The target was a DUF1797 family protein.

Target sequence: MKKSKLVPIVNRLEAMIQDETGERQVRRFEVNERERCLVTYDNARDMFELEDRTNGQVYEFDDIDFVAIEILELIQPTE

Starting minibinder: ESPDVRQVRRHYNVILEFLQQLKDPENRALHIRLLNKIVNRIEAGGGGQRQALRIFIAFLNLTAERFDVPKKYLIVIKEAKDLARKMLAQ

This is the structural model for those sequences.
């Protein structure tokens, strides 16, 4: 049985929420040492923004679990 | 509500049956909670439905990869993903 890959991502996102040093917190998630997506937490709106680096699309999430699911799926090996 | 949304509920019931068989109580509770949140968003419709459909596909991919899923449930997972892709294409 392997440990959850989703829990570490959720924990990292929660740290972004708890970080009171700024209005926005930004984290990069990589695949093969290249940025796969850029995640921003907007404190004022209580929203996550995810930029998918493969197509430049930006998605907004109001649920930390949804963001974590999307991040994990994006960083999985393609094959 | 649309026939496709009703079909999502039918797939949900079968996928839930599989998730309830997971042996680790924390993994079981987590995945059931996530499935419920996703399906509830799809059924609610509106502006959040498209995101929920994308997340549904991602969740199903992760579930099929992570757990030793019997073939009868993998078939339903594939059908649920195909349905979600159909709904997103509209």
């Amino acid at each position: 049985m392997k440990k959850s890959k989703l829990v570490p991502i959720v924990n990292r996102l929660e740290a972004m929420i708890q970080d009171e040093t700024g209005e926005r917190q930004v984290r990069r998630f990589e695949v093969n040492e290249r940025e796969r997506c850029l995640v921003t937490y907007d404190n004022a709106r209580d929203m996550f923004e995810l930029e998918d680096r493969t197509n430049g699309q930006v998605y907004e999430f109001d649920d930390i679990d949804f963001v974590a699911i999307e991040i994990l799926e994006l960083i999985q090996p393609t094959e | 509500e649309s026939p496709d949304v009703r079909q999502v509920r039918r797939h949900y019931n079968v996928i839930l049956e599989f998730l309830q068989q997971l042996k680790d109580p924390e993994n079981r509770a987590l995945h059931i909670r996530l499935l419920n949140k996703i399906v509830n968003r799809i059924e609610a419709g509106g502006g959040g439905q498209r995101q929920a459909l994308r997340i549904f596909i991602a969740f199903l991919n992760l579930t099929a990869e992570r757990f030793d899923v019997p073939k009868k449930y993998l078939i339903v997972i594939k059908e649920a993903k195909d349905l979600a892709r159909k709904m997103l294409a509209q």

All structures and binding outcomes here were computed, and none came from an assay.

## Mutant 1: K37R

Modeling suggested that, upon the K37R substitution, the binder lost affinity for the target. In helix 2, K37 had formed salt bridges with target D63 and D65 and rested against F66. The arginine variant could not be placed reliably, so its contacts offered no explanation. The starting design remained the reference, meaning the best design so far.

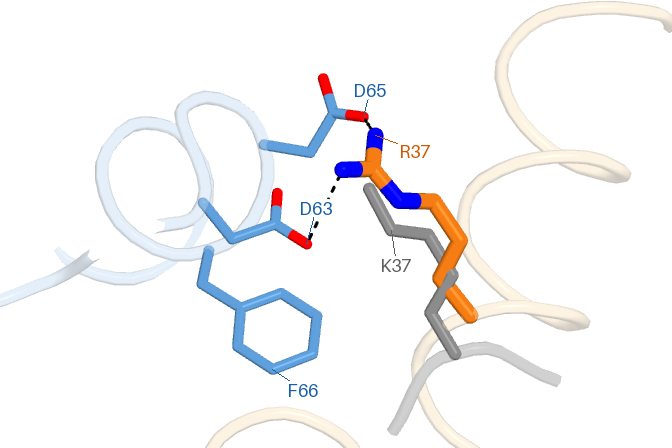
K37R near target D63, D65 and F66, with the old side chain gray, the new one orange and target residues blue. In every panel, a dashed line is a polar contact in that particular model; the text follows the consensus of the predictions, so the two can differ.

## Mutant 2: E65R

Think of E65R as a predicted upgrade to binding. The helix 3 glutamate had only grazed target Q76, whereas arginine formed a salt bridge with target E73. A positive charge probably suited this acidic stretch better, and the mutant became the reference.

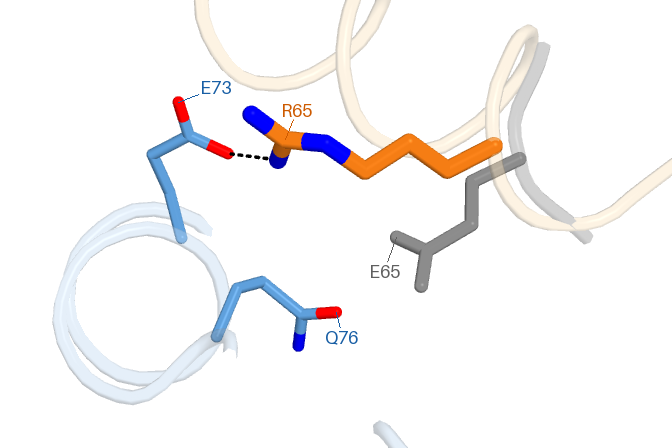
E65R beside target E73 and Q76.

## Mutant 3: R54K

For R54K, the computed binding outlook was likely negative. R54 in helix 3 had lain against target Y59 and paired with E70, but lysine held no lasting contact. Arginine's longer reach and flat guanidinium group may have served both partners, and it stayed.

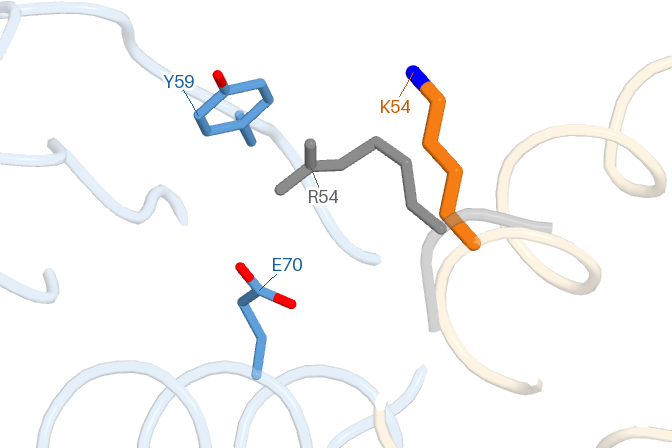
R54K with target Y59 and E70.

## Mutant 4: D24K

Engineered into the reference, D24K was predicted to loosen binding greatly and was dropped. Both loop side chains touched target M1, so direct contacts did not explain the loss. Repulsion from the target's lysine-rich N-terminus was a plausible cause.

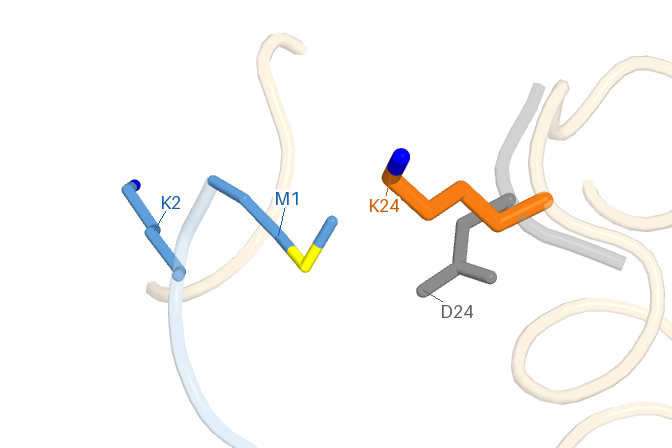
D24K near target M1 and K2.

## Mutant 5: F59L

The sequence containing F59L was expected to bind about as tightly as the reference. Either helix 3 residue sat against target I69, suggesting that a smaller hydrophobic group sufficed there. F59 was retained.

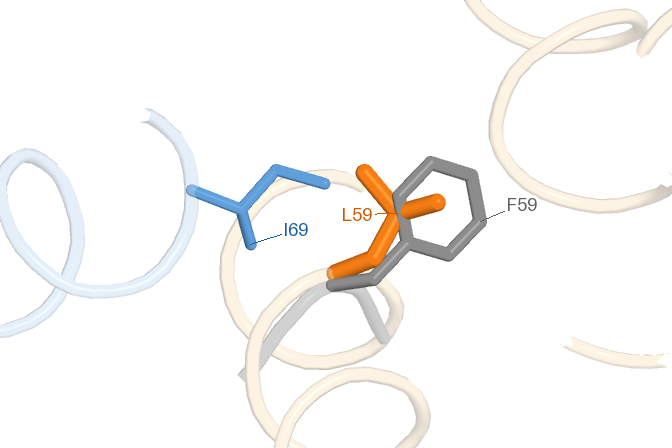
F59L next to target I69.

## Mutant 6: K37H

With K37H, the binder fell far below the reference in predicted binding. Histidine hydrogen-bonded to target D63, and both it and binder Q51 picked up contact with target F66, but the salt bridges to D63 and D65 vanished. A shorter, mostly neutral side chain probably matched that acidic pair poorly, and lysine stayed.

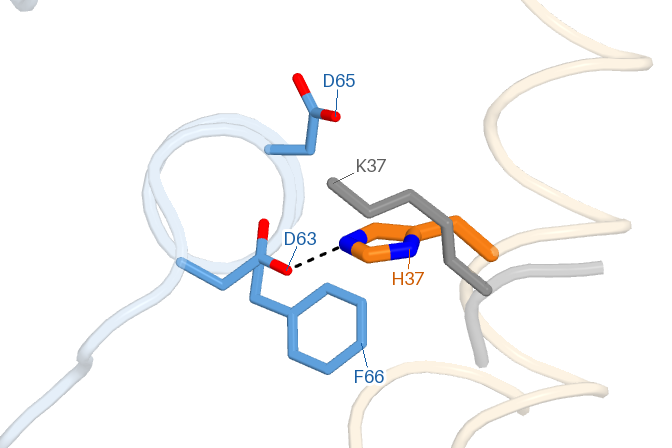
K37H among target D63, D65 and F66.

## Mutant 7: L34M

Modeling suggested a large gain in affinity upon L34M, which was carried forward. Methionine kept this helix 2 position's contacts with target D65 and I69 and also reached L6. Meanwhile, binder E26 met target V7, and binder L30 met target V7 and V10. The longer, flexible side chain may have helped the helix settle across this hydrophobic patch.

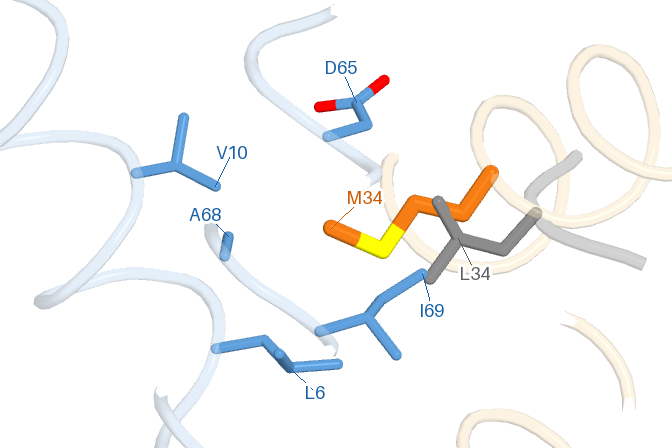
L34M with target L6, V10, D65, A68 and I69.

## Mutant 8: R33F

R33F amounted to a neutral substitution for predicted binding and was not kept. Phenylalanine gave up a helix 2 salt bridge to target D65, and binder E26 and L30 lost their contacts on the target's V7/V10 patch. New interactions may have compensated: binder K37 with target F66, binder R54 with target Y59, and a hydrogen bond from binder N61 to target E73.

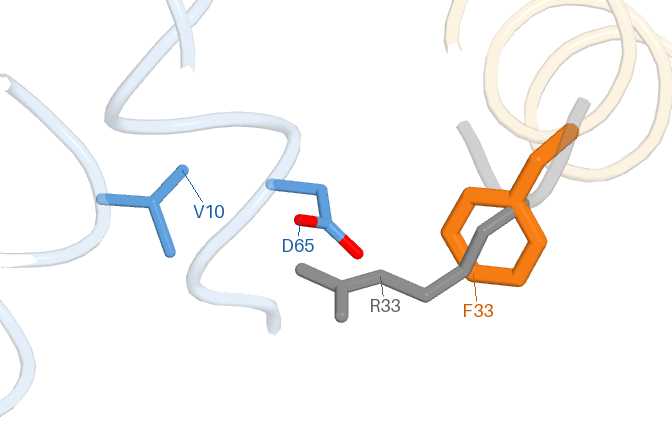
R33F near target V10 and D65.

## Mutant 9: L62I

The modeled outlook for L62I was likely neutral. In helix 3, isoleucine preserved packing against target I69 and L72 and added L6. Binder N61 also gained a hydrogen bond to target E73, and binder F67 touched target S4. The extra contacts brought no evident benefit, so leucine remained.

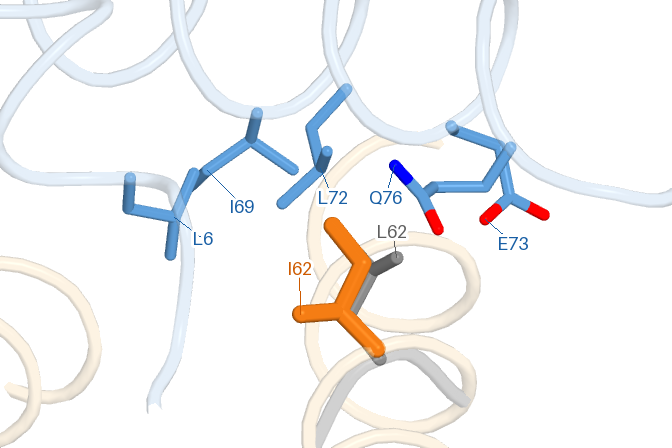
L62I among target L6, I69, L72, E73 and Q76.

## Mutant 10: R66E

Built into the reference, R66E tightened predicted binding. The helix 3 arginine had hydrogen-bonded to target Q76 but sat against the similarly charged K5. Glutamate instead hydrogen-bonded to target S4 and the backbone of K5, while binder D24 and E26 gained salt bridges to target K3. Relieving the repulsion probably let the target's N-terminus engage more closely. This mutant became the reference.

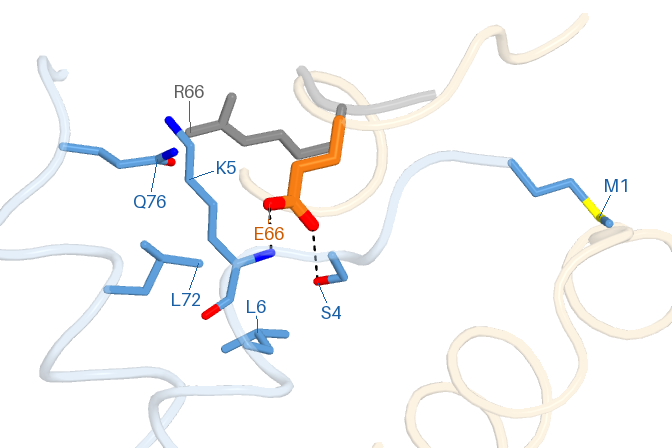
R66E with target residues including S4, K5 and Q76.

## Mutant 11: L62I

The sequence containing L62I, now alongside R66E, bound with essentially unchanged tightness in the model. Isoleucine again added target L6, while binder N61 and R65 formed a hydrogen bond and a salt bridge, respectively, with target E73. The two isomers appeared interchangeable in both backgrounds, and L62 stayed.

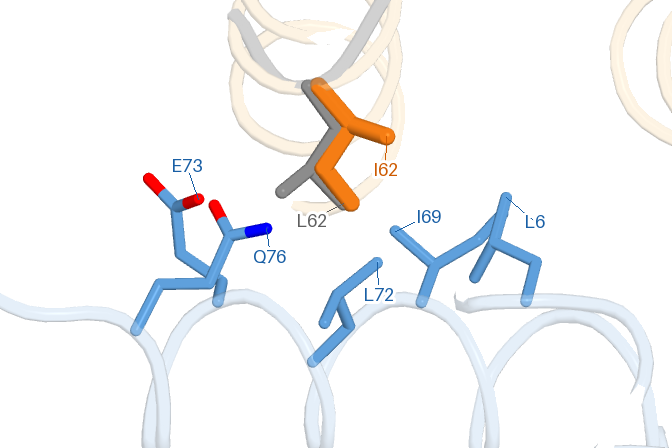
L62I beside target L6, I69, L72, E73 and Q76.

## Mutant 12: D24S

When D24S was assessed, predicted binding roughly matched the reference, which kept its aspartate. Serine lost the loop's salt bridge to target K3 and only brushed M1. Taken with D24K, this suggested that avoiding a positive charge here mattered more than supplying a negative one.

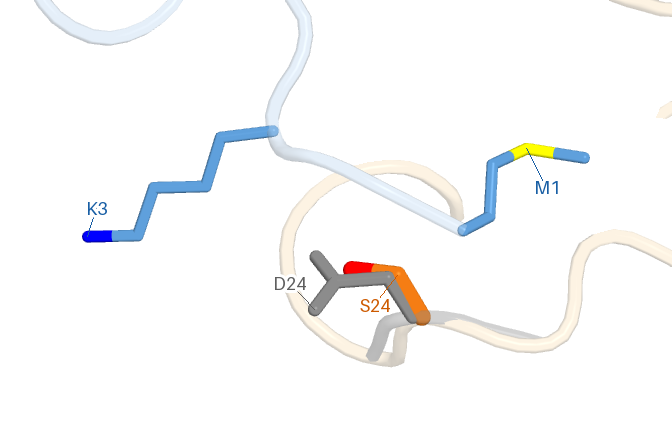
D24S near target M1 and K3.

## Mutant 13: K37R

Modeling suggested that, with K37R in the updated reference, the binder retained its affinity. Arginine preserved both salt bridges to target D63 and D65. Binder Q51 gained contact with target F66, while binder K23 lost target M1. Lysine was kept, but the contrast with mutant 1 implied that tolerance for arginine depended on the rest of the interface.

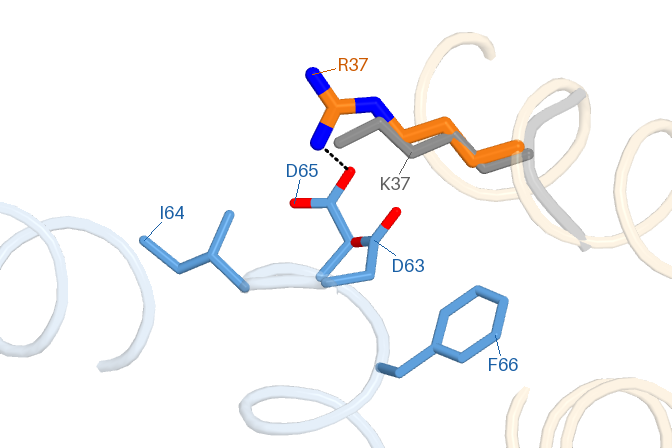
K37R with target D63, I64, D65 and F66.

## Mutant 14: R41M

Think of R41M as neutral for computed binding. R41 in helix 2 had formed a salt bridge with target D62 and leaned on F66, whereas methionine merely skimmed F66. Either the bridge contributed little, or a new contact between binder Q51 and target F66 offset its loss. The reference was unchanged.

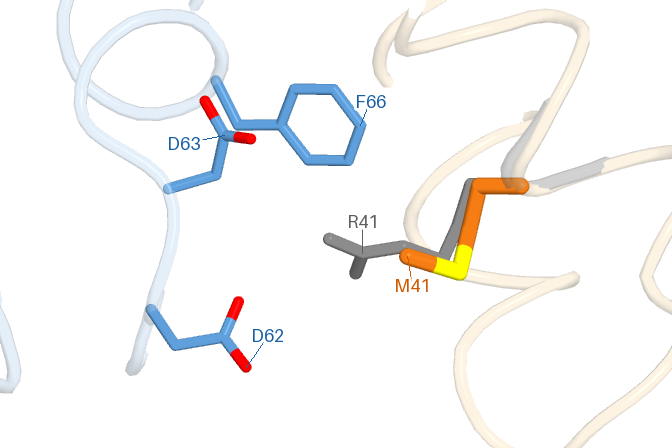
R41M beside target D62, D63 and F66.

## Mutant 15: R65H

For R65H, the predicted outlook was likely neutral, and arginine stayed. In this reference, binder R65 lay against target Q76 without its earlier bridge to E73. Histidine hydrogen-bonded to target Q76 and touched T78, apparently an even trade.

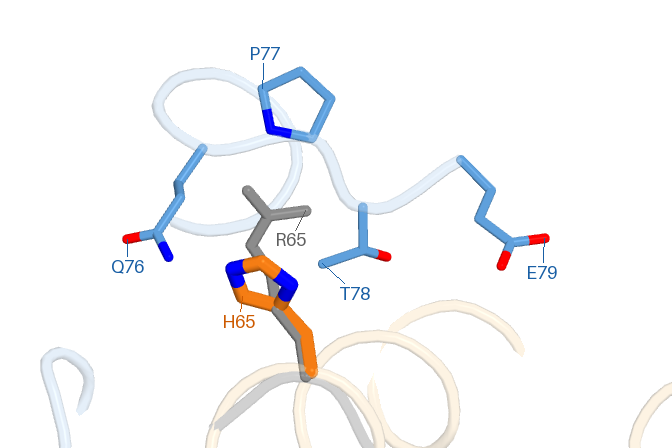
R65H near target Q76, P77, T78 and E79.

## Mutant 16: R41L

Introduced into the reference, R41L loosened modeled binding and was set aside. Leucine maintained contact with target F66 but lost the salt bridge to D62. Methionine had lost it too without a penalty, so charge alone could not account for the result. Branched leucine perhaps fitted this partly polar site less easily than a flexible chain.

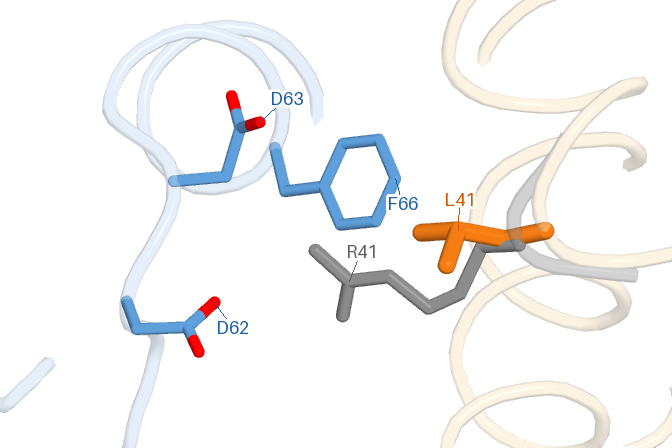
R41L with target D62, D63 and F66.

## Mutant 17: I55M

The sequence containing I55M was predicted to bind about as tightly as the reference. Both helix 3 residues nestled against target F61, F66 and I69, although binder A58 lost contact with target E73 in the mutant. The patch seemed to accept either hydrophobic shape, and I55 was retained.

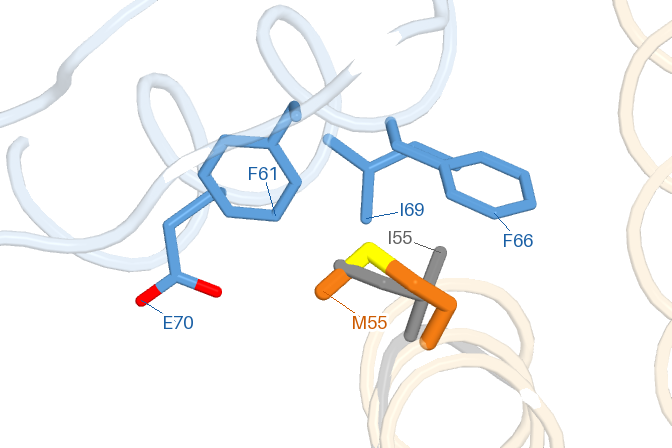
I55M among target F61, F66, I69 and E70.

## The resulting design

The best design carried E65R, L34M and R66E. Its predicted binding was far better than that of the start, and its interface was modeled with confidence.

Final sequence: ESPDVRQVRRHYNVILEFLQQLKDPENRALHIRMLNKIVNRIEAGGGGQRQALRIFIAFLNLTAREFDVPKKYLIVIKEAKDLARKMLAQ

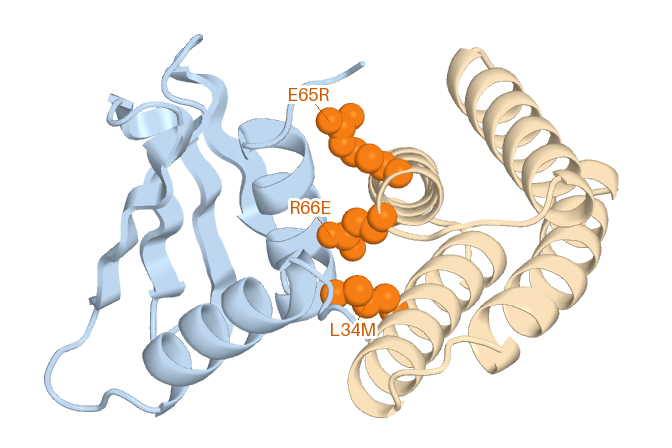
The final complex, with the target pale blue, the binder pale orange and the side chains changed by L34M, E65R and R66E as orange spheres.

## What the predictions favored

The modeled interface centered on hydrophobic side chains at binder positions 34, 38, 55, 59 and 62, covering target L6, F61, F66, I69 and L72, with binder L30 extending onto target V7 and V10. Methionine was strongly favored over leucine at binder position 34, while 55, 59 and 62 tolerated the conservative swaps tried.

Around that core, the predictions favored a positive residue at binder position 37 facing target D63 and D65, with lysine more dependable than arginine. Glutamate was preferred at binder position 66, beside target S4 and K5. On the binder, arginine beat glutamate at 65, where histidine later did as well, and 41 accepted arginine or methionine. Arginine also beat lysine at 54, although it was not among the final contacts.

The binder residues to avoid were lysine at 24 and arginine at 66, both near the target's basic N-terminus, along with histidine at 37 and leucine at 41.